Q: A tyrosine on one strand of this pectinesterase, a plant enzyme that removes methyl esters from pectin, offers a binder both its ring and its backbone.

The target sequence is MQNEAPTGVAYTSQNQSVAAFVAADKVAFYHCAFYSTQNTLFDYKGRHYYDNCFIQGSIDFIFGRGRSIFHSCEIFVIADKRVEIHGSITAHNRQSANENSGFVFVKGKVYGIGGAYLGRAKGAYSRVVFAKTYLSKTIVAQGWTNWSYDGSTENLYHAEFKCHGPGSKSEERAPWAKELTEKEAAPFLPIDYIDGEKWLPVLL

The starting minibinder, 84 residues long, is MELIVFMVHKSKDGKENVVTKVEYEDGIFTTTISKVEDGKLVLLKKYKPKKVKSKEEFRKAIKEAYKEGEKIVNSDINSIPVIN

Structure prediction before any mutation:
Amino acid sequence: MQNEAPTGVAYTSQNQSVAAFVAADKVAFYHCAFYSTQNTLFDYKGRHYYDNCFIQGSIDFIFGRGRSIFHSCEIFVIADKRVEIHGSITAHNRQSANENSGFVFVKGKVYGIGGAYLGRAKGAYSRVVFAKTYLSKTIVAQGWTNWSYDGSTENLYHAEFKCHGPGSKSEERAPWAKELTEKEAAPFLPIDYIDGEKWLPVLL
Amino acid sequence: MELIVFMVHKSKDGKENVVTKVEYEDGIFTTTISKVEDGKLVLLKKYKPKKVKSKEEFRKAIKEAYKEGEKIVNSDINSIPVIN
Repeated sequence: MQNEAPTGVAYTSQNQSVAAFVAADKVAFYHCAFYSTQNTLFDYKGRHYYDNCFIQGSIDFIFGRGRSIFHSCEIFVIADKRVEIHGSITAHNRQSANENSGFVFVKGKVYGIGGAYLGRAKGAYSRVVFAKTYLSKTIVAQGWTNWSYDGSTENLYHAEFKCHGPGSKSEERAPWAKELTEKEAAPFLPIDYIDGEKWLPVLL
Repeated sequence: MELIVFMVHKSKDGKENVVTKVEYEDGIFTTTISKVEDGKLVLLKKYKPKKVKSKEEFRKAIKEAYKEGEKIVNSDINSIPVIN
């Protein structure tokens, strides 16, 4: 019988904590909007492509173990200004060095209210890349955090490549943060990262 | 399932949304169009499945599905009987 395959749903309600749960392989979203506060998009497992989507949240609002590209997406941070703790946009939960998973954001922009981290360590092998993305002043100088994570940082893969804007290229980045070279970034940027040349439709 | 695609359309006045869902498996291309109510998809239209065997046929089929979603979101969507 059918697994609980996720349905990508465009939520218009701001009252739900999870806007979408994506567990099926080879799923694409075009011009979708995901609205919530905490844990907006649970990109749980499989190969996924998000194109020109809008994603709003506050804490760990893009999370899971997907192998996913977010192309030309707008990431809007809602932060609670009354607390000292800044939220994290991403919390990828890759489980080993050999697991071929991770979030890659290509182009698009990150903006919003208050301060936020690009990502936090959810586990020892968390992998998140922001490439050619506009980072507003919403992104704090540290960029990445291991808040409430007590393991080693040596296997974290928190990376940026040719990002721009006031929140980019801070000298105060977390010590494990990476600024990629062209060669290091190359495997992540094309749809080949998700084998998209094999399953992703050619769109308008 | 070889591929699932979701495409969201907004009406010209911005007040309505529909979602075009395409499922592709074993050469069969299936399209449905739903509206969003209370965070759920409510089925409005289901198109006859068709055989799609080439990338060129796929490209045409997906463009047609997209245009159907645009057409429906800008029609009198609330007069369309829901399915199920």

How do they meet?

A: The binder's first strand pairs with the target through backbone hydrogen bonds, from binder Ile4, Phe6 and Val8 to target Lys26, Ala28 and that tyrosine, Tyr30. Binder Val5 and Met7 also lie against Tyr30, while Leu3 meets target Trp199. All structures here are computed, and each swap's effect is inferred from how a model rates the predicted interface, with nothing measured. Each round is compared with the baseline, the best design so far.

Q: What do Val5Leu and Phe6Ala do together on the first strand?

A: The pair ranks lower, and the binder can no longer be placed reliably. Val5 touches target Tyr30 and Pro201 in the baseline, and Phe6 covers Thr7, Val27 and Phe29. Losing that ring could leave hydrophobic surface bare, though this round cannot separate the swaps.

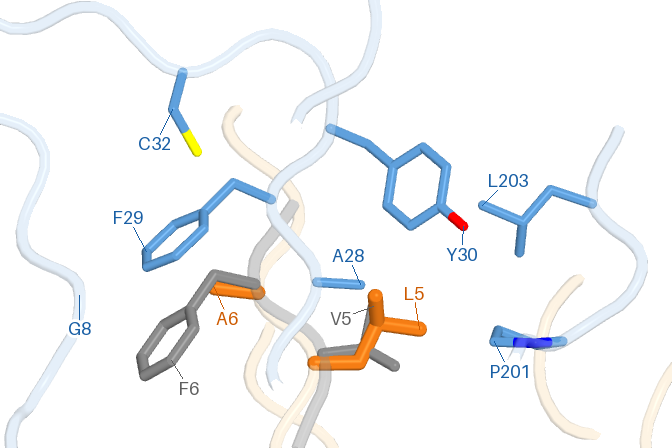
Val5Leu and Phe6Ala are laid onto the earlier pose, with old side chains gray, new ones orange and target residues, including Phe29, Tyr30 and Pro201, blue. These views use one predicted model apiece and draw its polar contacts as dashes; the text counts only contacts that most of the models share.

Q: And Met1Phe, at the binder's tip?

A: Its predicted effect is negative. Met1 has no stable contact with the target, yet with phenylalanine the binder's placement becomes uncertain. The contacts do not say why.

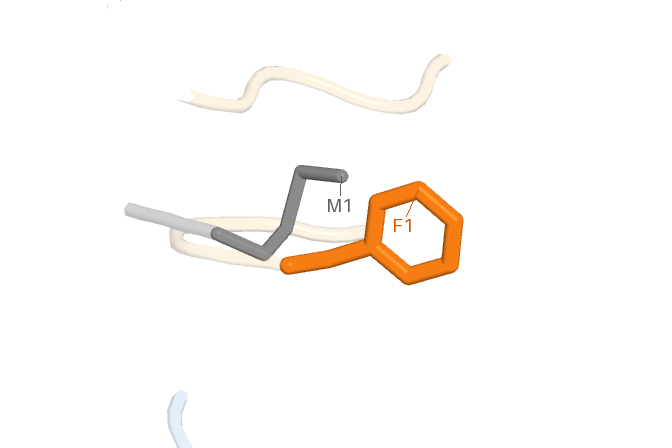
Met1Phe is shown with no target residue near enough to draw.

Q: How about Gly39Ile in a loop, with Ile62Trp in the first helix?

A: They are predicted to be tolerated, and the baseline stays. Gly39 only grazes target Val9 and Tyr11, whereas isoleucine rests against target Met1 and Tyr11. Tryptophan turns a faint touch on target Leu203 into contact with both Pro201 and Leu203. More contact brings no evident gain here.

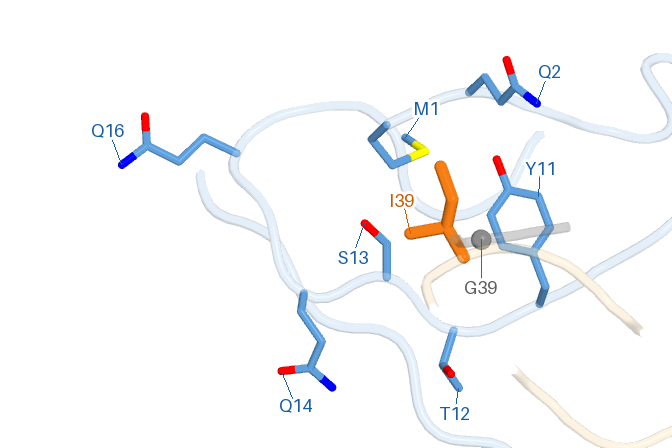
Gly39Ile appears near target Met1, Tyr11 and Thr12.

Q: What happens with Leu41Gln on the fourth strand?

A: It ranks far higher and becomes the baseline. Leucine leans on target Val9, while glutamine hydrogen-bonds to the backbone of Ala10. The binder shifts, bringing its Val8 and Asn17 against target Gly8 and letting its Lys10 bond to the backbone of Thr7. This stretch of target backbone seems to suit an amide, which can satisfy polar groups as leucine cannot.

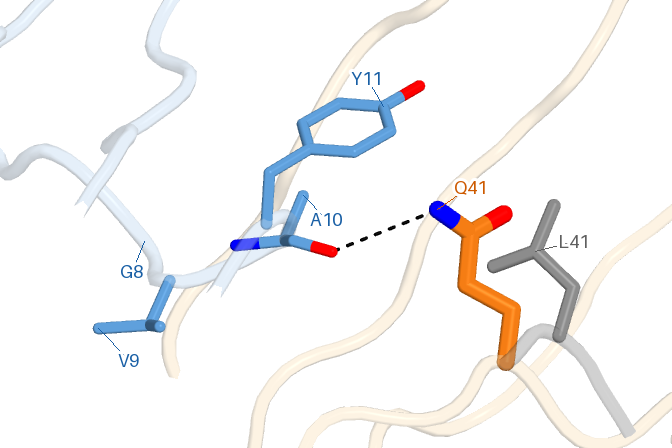
Leu41Gln is drawn beside target Gly8, Val9, Ala10 and Tyr11.

Q: Where does Lys55Val, in the first helix, land?

A: It ranks far lower. Lys55 donates a hydrogen bond to the backbone of target Glu197, and with valine no dependable arrangement emerges. That bond, which valine's side chain cannot make, may help anchor the helix.

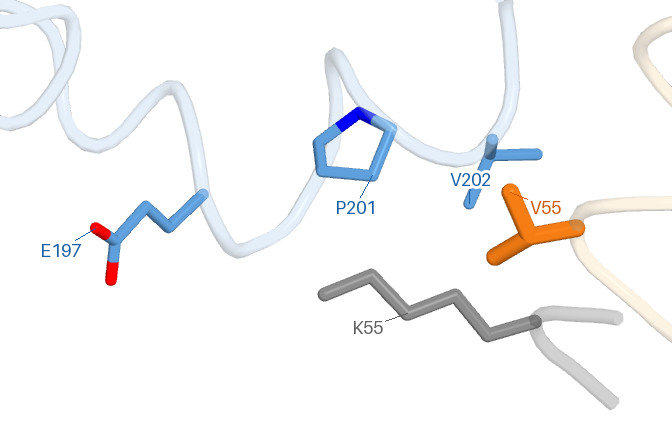
Lys55Val is shown with target Glu197, Pro201 and Val202.

Q: What does Phe6Tyr do?

A: The ranking hardly moves, so Phe6 stays. Tyrosine keeps the contacts with target Val27 and Phe29 and the backbone bonds to Ala28 and Tyr30, although binder Lys10 and Asn17 lose their links to target residues 7 to 9. Either aromatic ring appears able to cover this patch.

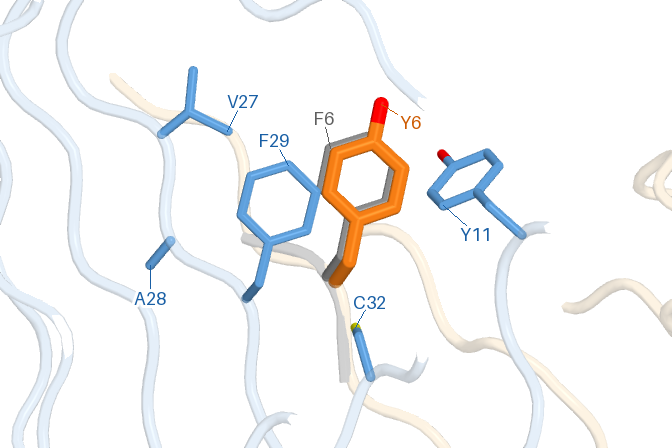
Phe6Tyr appears among target Tyr11, Val27 and Phe29.

Q: And Phe58Trp in the first helix?

A: This swap is predicted to be strongly damaging. Both rings sit against target Pro201, and binder Lys10 loses its bond to Thr7. That loss is tolerated with Phe6Tyr, so it explains little. The larger ring may fit poorly, but the contacts do not establish this.

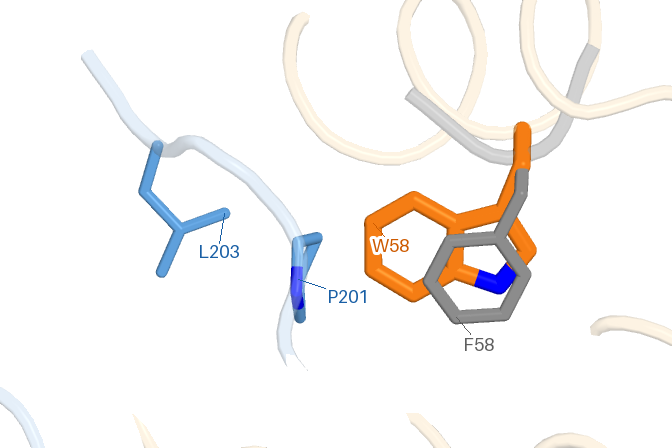
Phe58Trp is drawn with target Pro201 and Leu203.

Q: What comes of Glu2Asp on the first strand, with Tyr66Leu in the helix?

A: The pair ranks higher, and both swaps are carried forward. Asp2 forms a salt bridge with target Lys26, where Glu2 makes a backbone hydrogen bond. Position 66 moves from target Leu204 to Leu203, and binder Met7 gains His31, while binder Lys10 and Arg59 lose contacts. Charge pairing or the new hydrophobic fit could be responsible.

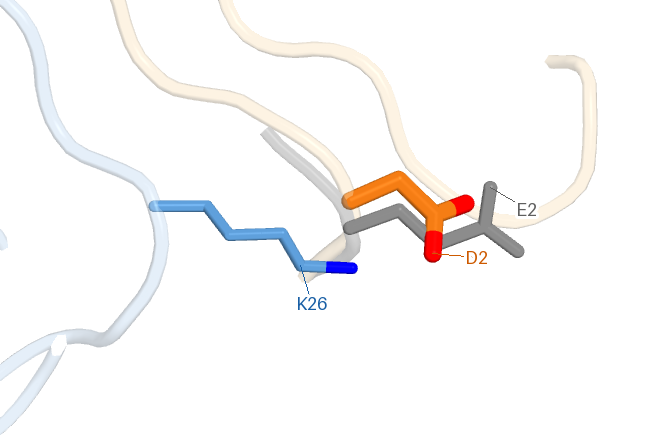
Glu2Asp is shown beside target Lys26.

Q: How does Glu23Leu on the second strand fare?

A: The predicted effect is strongly negative. Neither residue holds a lasting contact with the target, but the binder shifts and its Leu3 leaves target Pro201. The cause may be indirect and remains unclear.

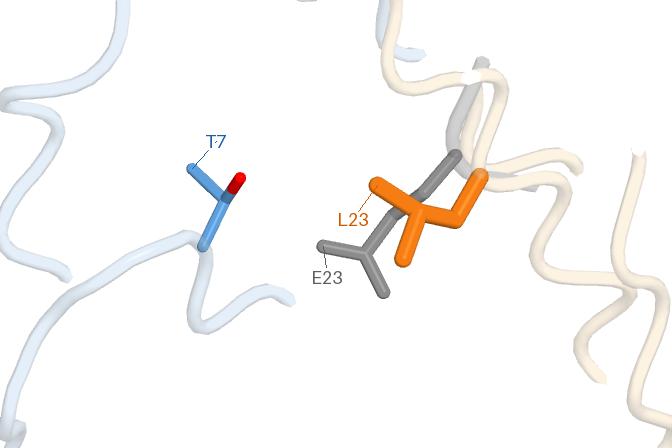
Glu23Leu appears with target Thr7.

Q: Back on the first strand, what about Met7Val?

A: It ranks about level and is not kept. Methionine reaches target Tyr30 and His31, while the shorter valine reaches only Tyr30, suggesting that the His31 contact is dispensable. Binder Leu3 again leaves Pro201, here without evident cost.

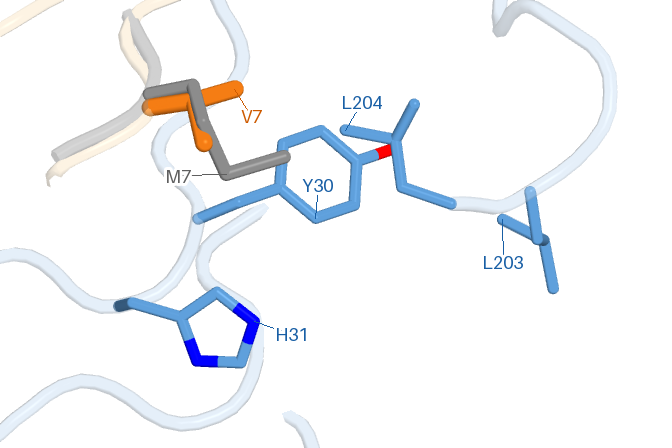
Met7Val is drawn near target Tyr30 and His31.

Q: And Ile4Glu?

A: That ranks far lower. The backbone bonds to target Lys26 and Ala28 persist, as does the contact with Val27, and the shifted binder even gains contacts elsewhere. A likely cost is holding a charged group against hydrophobic Val27, partly away from water.

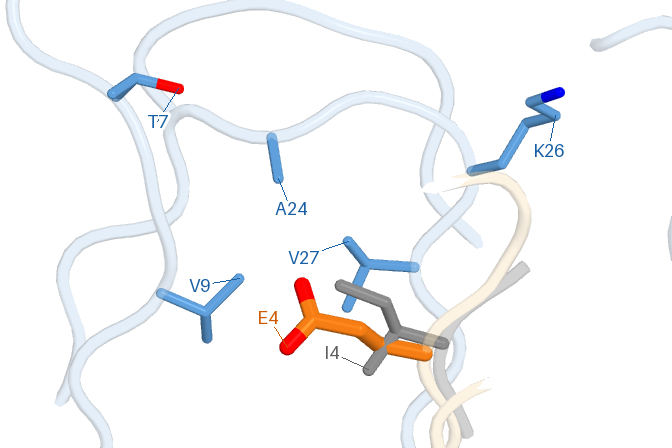
Ile4Glu is shown among target Ala24, Lys26 and Val27.

Q: What follows from Asp2Lys, together with Lys21Ile on the second strand?

A: They are predicted to be very damaging. The salt bridge to target Lys26 disappears, leaving Lys2 just brushing Asp25 and Lys26, and binder Ile62 loses Pro201. Position 21 has no consistent target partner either way. Repulsion between the lysines is plausible, though Lys21Ile may contribute.

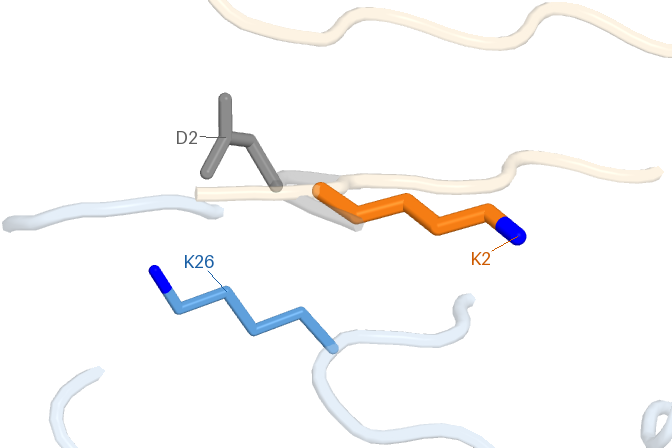
Asp2Lys appears next to target Lys26.

Q: How do Gly39Asp and its neighbor Lys40Ala compare?

A: Together they rank far lower. Asp39 meets target Ser13, replacing glycine's light touch on Tyr11 and Thr12, while position 40 has no regular contact before or after. The contacts leave the drop unexplained, though the added negative charge and lost positive one might matter.

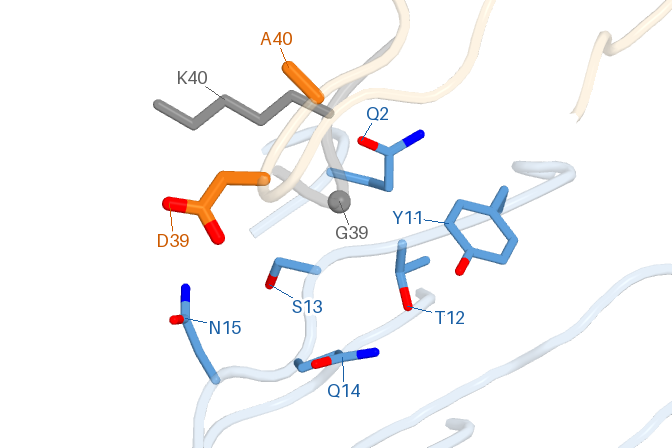
Gly39Asp and Lys40Ala are drawn with target Tyr11, Thr12 and Ser13.

Q: What about Ile4Leu with Val5Leu?

A: The predicted effect is neutral, and the baseline stands. Leu4 preserves the strand pairing and the contact with target Val27, while Leu5 keeps Tyr30 and adds Pro201. The binder shifts, trading some contacts elsewhere. Staying hydrophobic seems sufficient here, which points toward Phe6Ala as the trouble in the first round, albeit on a different baseline.

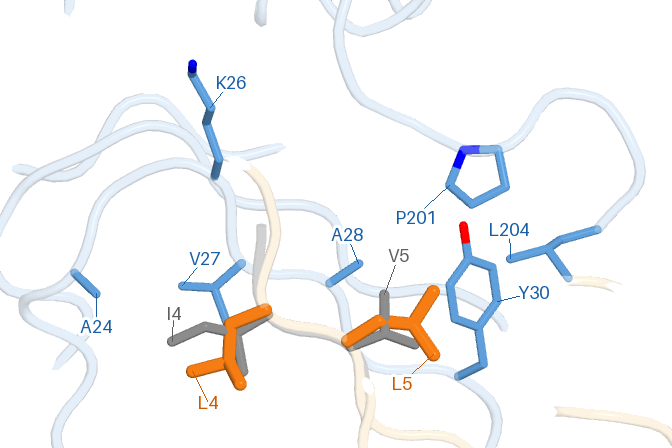
Ile4Leu and Val5Leu are shown with target Val27, Tyr30 and Pro201.

Q: Further along that strand, what does Val8Ser do?

A: It is predicted to be advantageous and joins the baseline. Serine retains the backbone bond to target Tyr30 and the contact with Cys32, but gives up valine's contact with His31. No new bond accounts for the gain. A polar side chain may simply sit more comfortably where the target's strand turns into a loop.

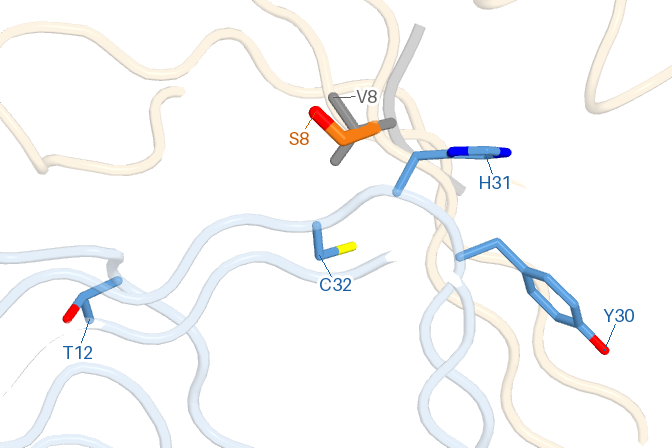
Val8Ser appears beside target Tyr30, His31 and Cys32.

Q: And Ser8Asn at the same spot?

A: It ranks about the same, so serine remains. As the binder shifts, asparagine keeps serine's contacts, touches target His31 and bonds to its backbone. This fits a preference for polar residues here, with no evident reward for the extra bond.

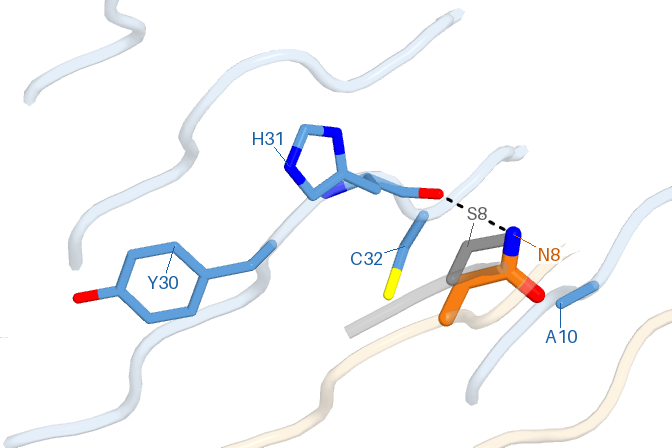
Ser8Asn is drawn with target Tyr30, His31 and Cys32.

Q: What is the effect of Asp2Phe?

A: The design ranks lower. In this baseline Asp2 only skims target Lys26, so the salt bridge is not a constant feature. Phenylalanine settles against target Ala24, while binder Ile62 loses Leu203. An acidic residue near Lys26 may still help, consistent with the Asp2Lys round.

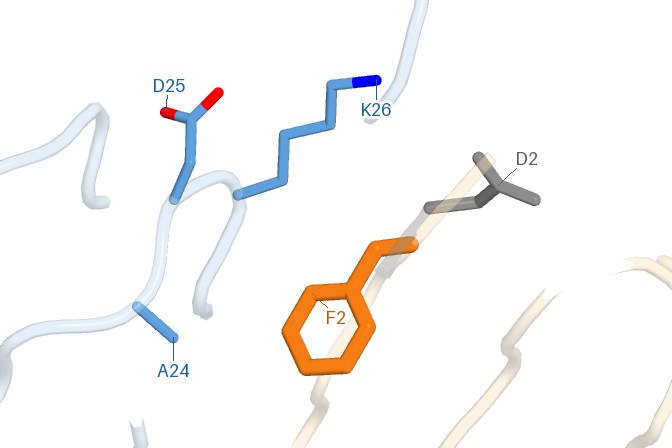
Asp2Phe is shown near target Ala24, Asp25 and Lys26.

Q: How does Val19Tyr on the second strand do alongside Lys40Val?

A: Their predicted effect is strongly negative. Val19 nestles against target Tyr11, which the bulkier tyrosine scarcely contacts, and position 40 loses its faint touch on Thr12. Tyrosine may be too large for the space. However, both rounds that replace Lys40 fall sharply, and neither isolates it.

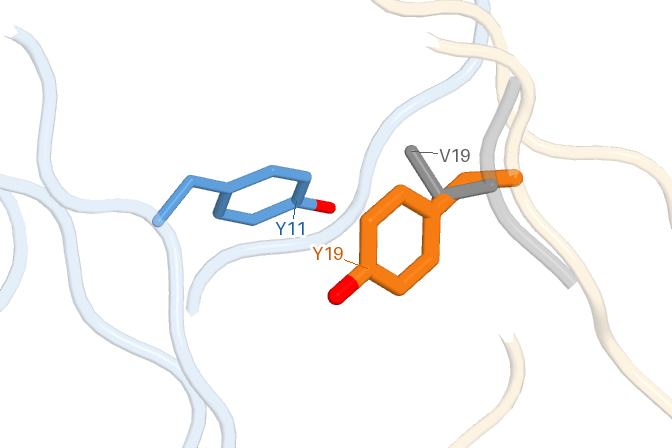
Val19Tyr appears beside target Tyr11.

Q: Which design ranks highest overall?

A: The one carrying Glu2Asp, Val8Ser, Leu41Gln and Tyr66Leu. It ranks far higher than the start, and its interface is predicted with confidence.

Its sequence is MDLIVFMSHKSKDGKENVVTKVEYEDGIFTTTISKVEDGKQVLLKKYKPKKVKSKEEFRKAIKEALKEGEKIVNSDINSIPVIN

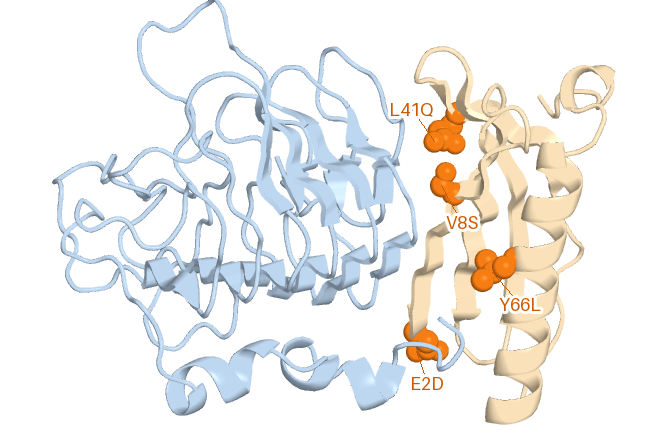
The whole complex shows the target in pale blue and the binder in pale orange, with side chains that differ from the start as orange spheres.

Q: So what does this target want from a binder?

A: The predictions favor a strand whose positions 4, 6 and 8 pair with the backbone of target Lys26, Ala28 and Tyr30. Along it, they favor a hydrophobic residue at 4 against Val27, hydrophobic ones at 5 and 7 against Tyr30, an aromatic ring at 6 over Val27 and Phe29, and a small polar residue at 8.

Around that strand, binder Leu3, Phe58 and Ile62 cover the patch formed by target Trp199, Pro201 and Leu203, and the compact Val19 meets target Tyr11. The clearest single gain is glutamine at 41, which reaches the target backbone, at Tyr11 in the final model. Lysine at 55 is favored, as, less certainly, is an acidic residue at 2.

The predictions argue against glutamate at 4, tryptophan at 58 and phenylalanine at 2. Paired swaps also cast doubt on alanine at 6, lysine at 2, tyrosine at 19, aspartate at 39 and replacing Lys21 or Lys40. Even binder Met1 and Glu23, which lack stable target contacts, are better left alone than given the hydrophobic replacements seen here.